The target was an AMP-binding enzyme C-terminal domain-containing protein, possibly a single domain of it: MDEDGYVYIMDRKKDMIKSGGVAMWPREIEEVILRHPAVKEAAVIGIPDSEWGEGVHAIIVLKDGEMATEQEIINFCKKHMASYKKPKSIEFLKSLPVSAYGKILKRELRERYWLGRERKV

The starting design was a 64-residue minibinder: SNYLTEERAEEIGHRLMARAYSEVDRRNGNEETPQTRREERAARRAVFAVYKRLLREVERQAAQ

The site on the target comprised strand and loop residues S19–A23, E51 and W52, and a lysine-rich stretch from Q71 to K88. The binder met it with two helices and their connecting loop. All structures and binding effects described here were computed, not measured. Each variant was built on the best design so far, called the reference, and every mutation refers to the binder.

## Variant 1

M17W replaced a first-helix methionine resting on target Y84, and E31W a loop glutamate that grazed target K78. The predicted interaction was far weaker than that of the starting design. No reliable pose emerged; either tryptophan may have been too bulky.

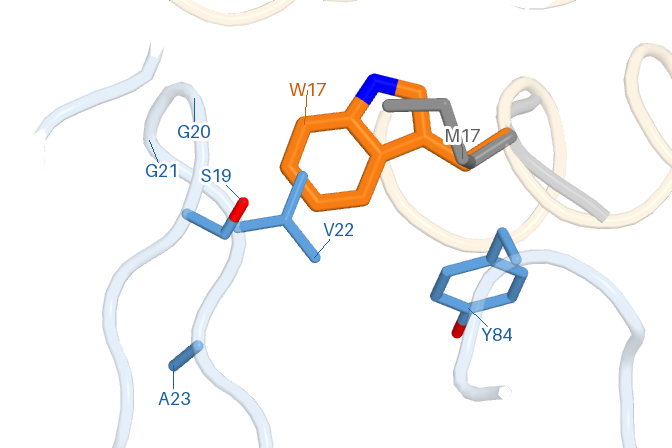
M17W on the reference pose near target V22 and Y84, with the old side chain gray, the new one orange and target residues blue. The close-ups each come from a single predicted structure, whose polar contacts are dashed; a bond that most other predictions lack is treated as absent in the text.

## Variant 2

H14Y, A18F and E40Q came together. Binder H14 had touched target V22 and Y84, hydrogen-bonding to Y84 and the A23 backbone; A18 had touched Y84, and E40 had paired with target K86. The set greatly underperformed the reference in prediction. Its placement was uncertain, with crowding around Y84 and the neutralized glutamate both possible causes.

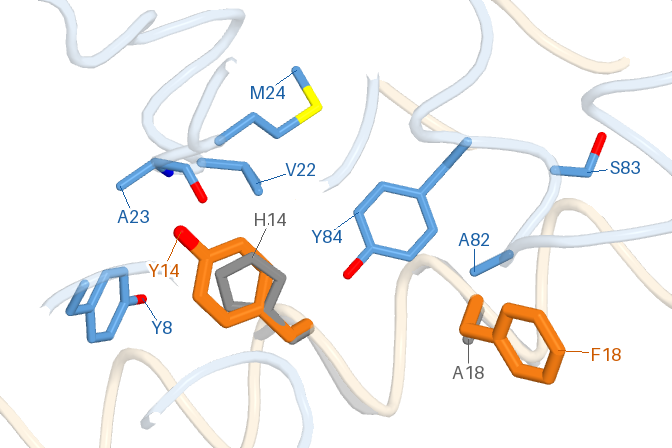
H14Y and A18F on the reference pose, near target V22, A23 and Y84.

## Variant 3

E32Q neutralized a loop residue salt-bridged to target K78 and K86, while R45N replaced a second-helix arginine that paired with target E51 and lay against W52. The model suggested lower affinity than before. It could not place the binder securely, perhaps because neutral amides cannot form salt bridges.

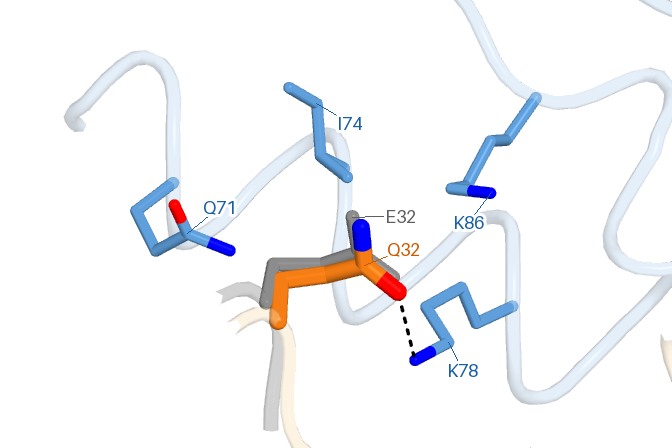
E32Q near target K78 and K86.

## Variant 4

A18H and Y21L altered first-helix residues that both touched target Y84, with Y21 also reaching S83. Predicted binding weakened sharply. The pose was unresolved, and either mutation might have spoiled the fit around Y84.

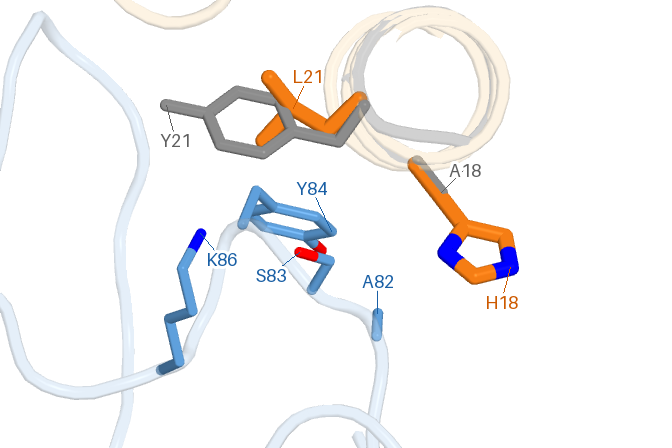
Y21L and A18H on the reference pose, near target S83 and Y84.

## Variant 5

Y21W enlarged the ring facing target S83 and Y84. R44L replaced an arginine that lay against target W52 and hydrogen-bonded to the S19 and Y84 backbones. Computed affinity fell steeply, and no dependable pose remained. Leucine's side chain cannot hydrogen-bond, although the larger ring could equally have been responsible.

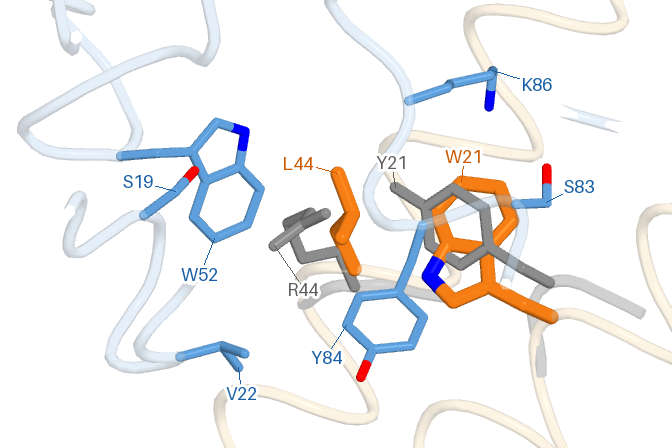
Y21W and R44L on the reference pose, near target S19, W52 and Y84.

## Variant 6

M17Q alone made the side chain resting on target Y84 polar. The predicted interaction was weaker than that of the reference, and the binder's position was uncertain. Together with variant 1, this suggested a preference for a flexible, nonpolar side chain of moderate size.

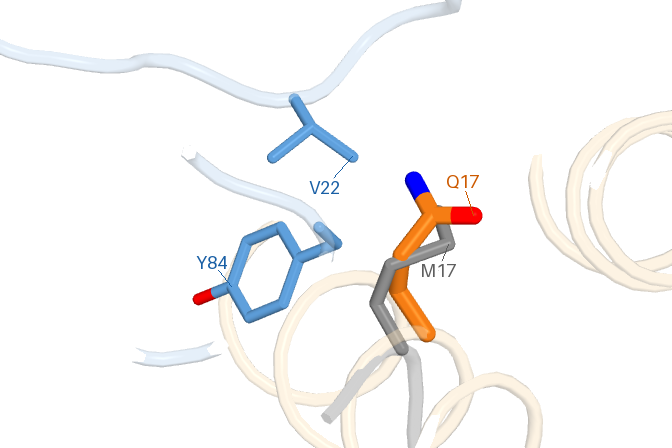
M17Q near target V22 and Y84.

## Variant 7

H14K replaced the histidine that touched target V22 and hydrogen-bonded to A23 and Y84. In prediction it roughly matched the reference and was not adopted. Lysine retained only the V22 contact, and binder R44 lost its bond to the target's Y84 backbone. These hydrogen bonds therefore appeared dispensable in this setting.

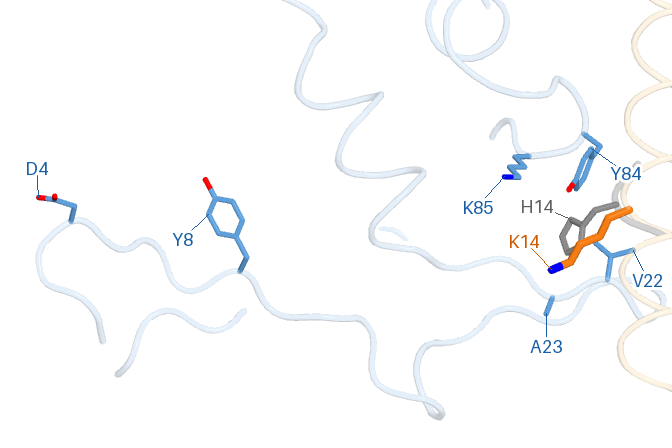
H14K near target V22, A23 and Y84.

## Variant 8

E10D shortened a residue without steady target contact, E32R reversed the charge facing target K78 and K86, and R45K replaced the partner of target E51 and W52. The model suggested much lower affinity and offered no trustworthy pose. Repulsion between the new arginine and the target lysines was a plausible contributor.

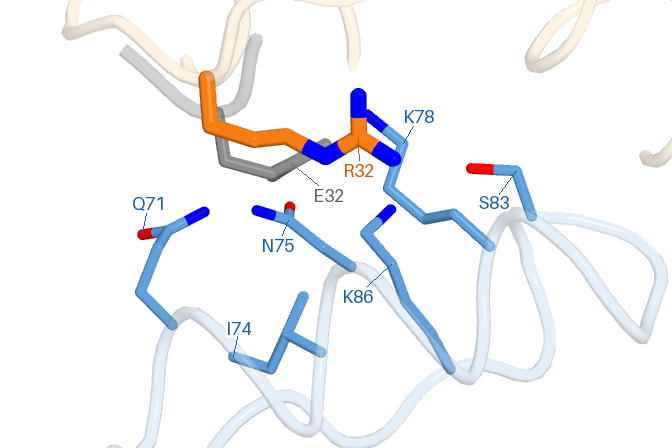
E32R on the reference pose, near target K78 and K86.

## Variant 9

N30D changed a loop residue whose backbone bonded to target K78, and E32L removed the salt bridges to K78 and K86. R44H replaced the arginine contacting target S19, Y84 and W52. Predicted binding improved greatly, and this variant became the reference.

Binder D30 kept the backbone bond, L32 settled against target I74 and K86, and H44 hydrogen-bonded to S19 while touching W52. Binder R41 also reached W52, and E10 and Y51 bonded to the target backbone at A23 and G21, respectively, although D25 lost its bond to target S83. Leucine may have supplied nonpolar contact while aspartate preserved the loop's negative charge, but no mutation was isolated.

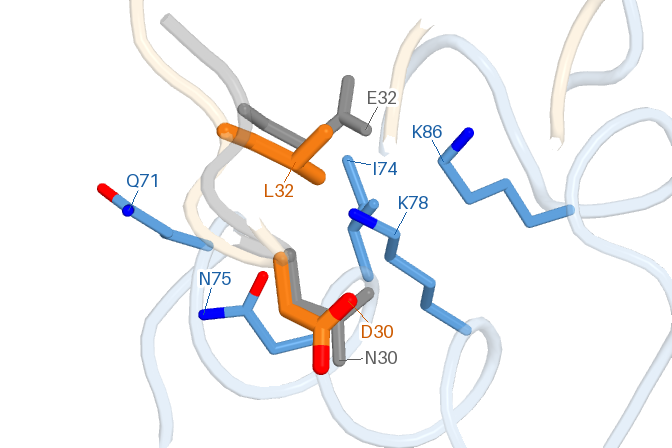
E32L and N30D near target I74, K78 and K86.

## Variant 10

Y21A removed the ring against target S83 and Y84, and L32K put a charge against target I74 and K86. Computed affinity dropped far below that of the new reference. No pose was well defined; lost ring contact and repulsion from the target lysines were both credible explanations.

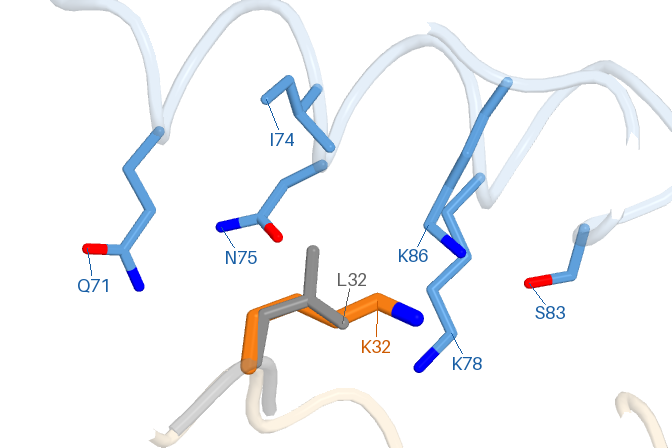
L32K on the reference pose, near target I74, K78 and K86.

## Variant 11

L32K, again replacing the contact with target I74 and K86, was paired with D30M at the residue backbone-bonded to target K78. The predicted interaction was much weaker than the reference's, with no settled pose. Both mutations made the loop more positive, which probably suited the neighboring target lysines poorly.

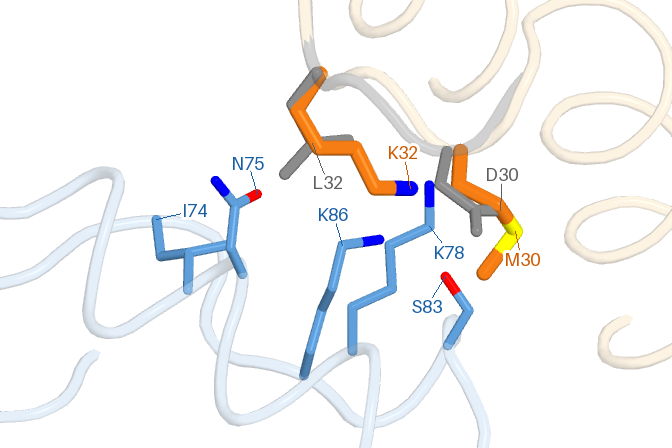
L32K and D30M on the reference pose, near target I74, N75 and K78.

## Variant 12

A18P altered the helical residue touching target Y84, and E40A removed the partner of target K86. The pair fell far short of the reference in prediction and could not be placed reliably. Proline may have distorted the first helix, compounding the loss of the salt bridge.

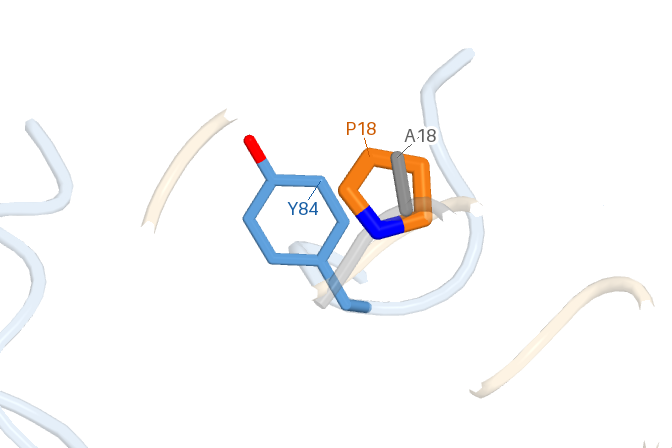
A18P on the reference pose, near target Y84.

## Variant 13

D25H and E40Y replaced acids salt-bridged to target K78 and K86, respectively. The model suggested greatly reduced affinity and left the arrangement uncertain. Neither ring carried a full negative charge, so the binder presumably complemented the lysines less well.

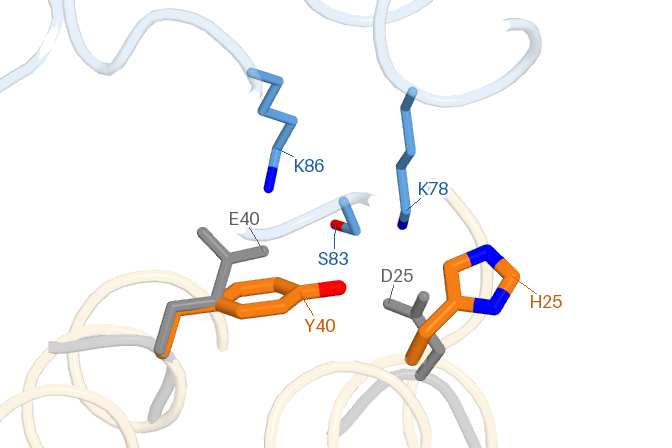
E40Y and D25H on the reference pose, near target K78 and K86.

## Variant 14

S1G changed the N-terminal residue, which had no steady target contact. Predicted binding held about steady, and the reference was retained. Glycine likewise made no lasting contact, and a new salt bridge between binder R41 and target E51 brought no evident benefit.

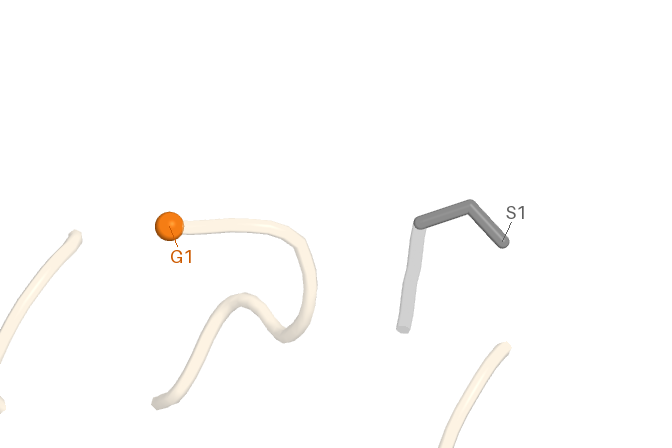
S1G with the earlier binder laid onto the new pose and no target residue close enough to draw.

## Variant 15

Y21F removed the hydroxyl from the ring against target S83 and Y84, L32D made the contact with target I74 and K86 acidic, and E40Q neutralized the partner of K86. Computed affinity fell markedly, and the pose was doubtful. Lost nonpolar contact or charge pairing could have contributed, so the hydroxyl's value remained unknown.

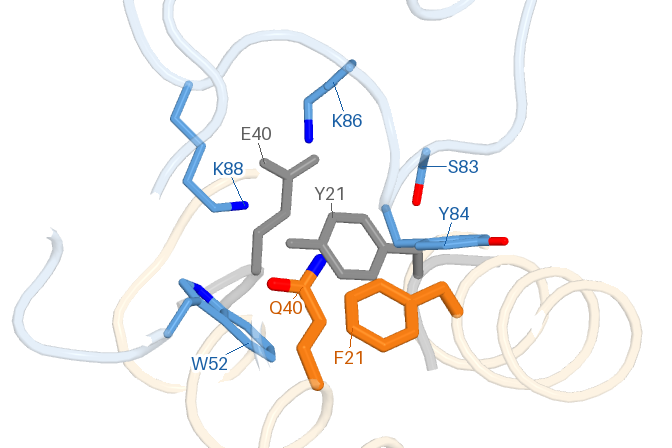
Y21F and E40Q near target S83, Y84 and K86.

## Variant 16

N28H changed a residue at the end of the first helix with no steady target contact. The predicted interaction was stronger than the reference's, and the mutation was carried forward.

Histidine made no lasting contact either. However, binder D25 regained its bond to target S83, the backbone bond to target K78 passed from D30 to G29, and D30's backbone bonded to target N75. Binder L32 moved off target K86. The gain was probably indirect, arising from a repositioned loop.

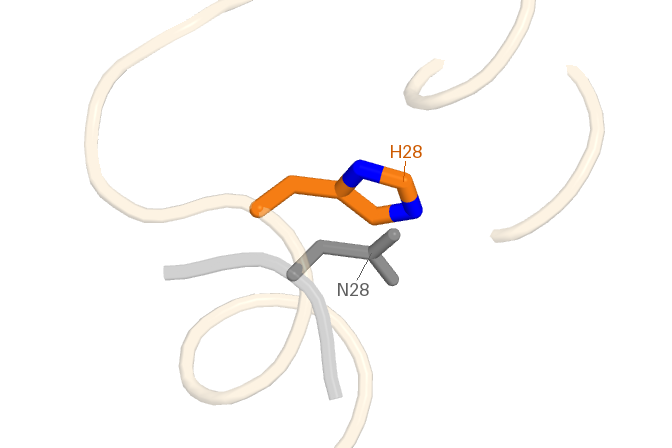
N28H, with no target residue close enough to draw.

## Variant 17

Y21Q replaced the ring against target S83 and Y84, L32I reshaped the contact with target Q71 and I74, and H44Q replaced the partner of target S19 and W52. The set was predicted to perform far below the reference and lacked a credible pose. Losing flat rings beside the target's aromatic residues may have been costly.

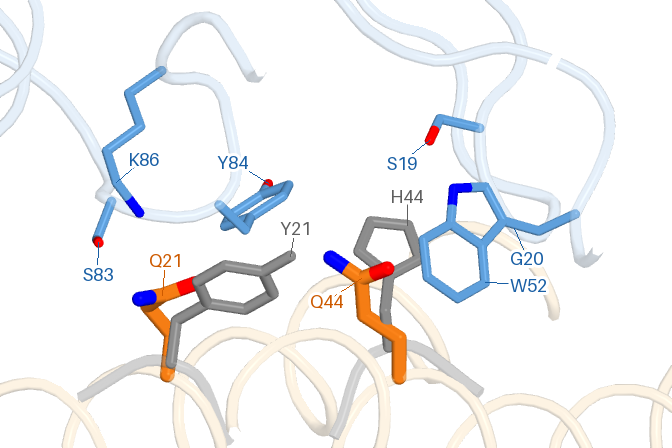
Y21Q and H44Q on the reference pose, near target S19, W52 and Y84.

## Variant 18

G13Q added a side chain where the first helix had only brushed target V22, and A18D made a contact with target Y84 acidic. The model suggested higher affinity than before, and both mutations were kept.

Binder Q13 lay against V22 and hydrogen-bonded to the target's G20 backbone, while D18 still touched Y84. Binder E10 and H14 left V22, E10 lost its bond to target A23, and binder R37 approached the like-charged target K86. Glutamine may have filled unused space and steadied the helix, though its effect was not separated from that of A18D.

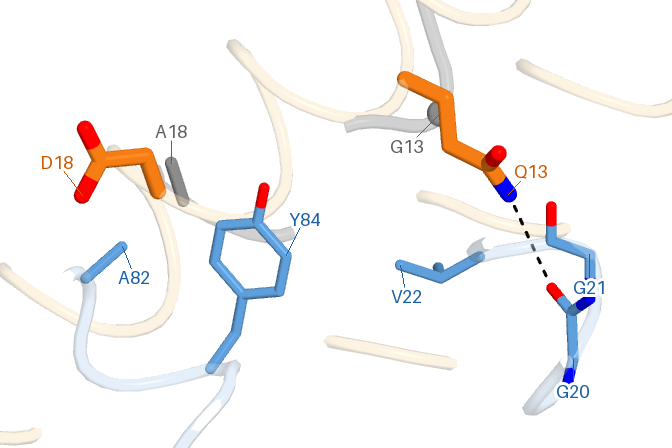
G13Q and A18D near target G20, V22 and Y84.

## What the target favored

Variant 18 was the best design overall, with a confidently modelled interface and predicted binding far better than at the start. It carried G13Q, A18D, N28H, N30D, E32L and R44H: SNYLTEERAEEIQHRLMDRAYSEVDRRHGDELTPQTRREERAAHRAVFAVYKRLLREVERQAAQ

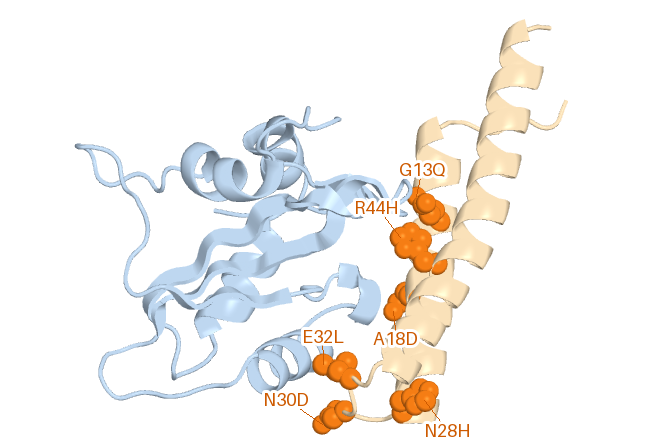
The final complex, with the target pale blue, the binder pale orange and side chains differing from the start as orange spheres.

The predictions favored a first helix that enclosed target Y84 and V22, with nonpolar methionine at binder position 17, tyrosine at 21, a compact residue at 18 and a hydrogen-bonding glutamine at 13. Position 14 accepted histidine or lysine. On the second helix, H44, R45 and F48 gathered around target W52, R41 and R45 paired with target E51, and Y51 covered target G21.

Facing target K78, K79 and K86, the predictions favored acids at binder positions 25, 30 and 40, with leucine at 32 against target I74 and histidine at 28 apparently supporting the loop. They disfavored positive charge at 32, loss of the acid at 40, replacement of Y21, glutamine at 17, and rings at 17 or 18, including proline. Most of these preferences came from combined mutations and so remained inferences about individual positions.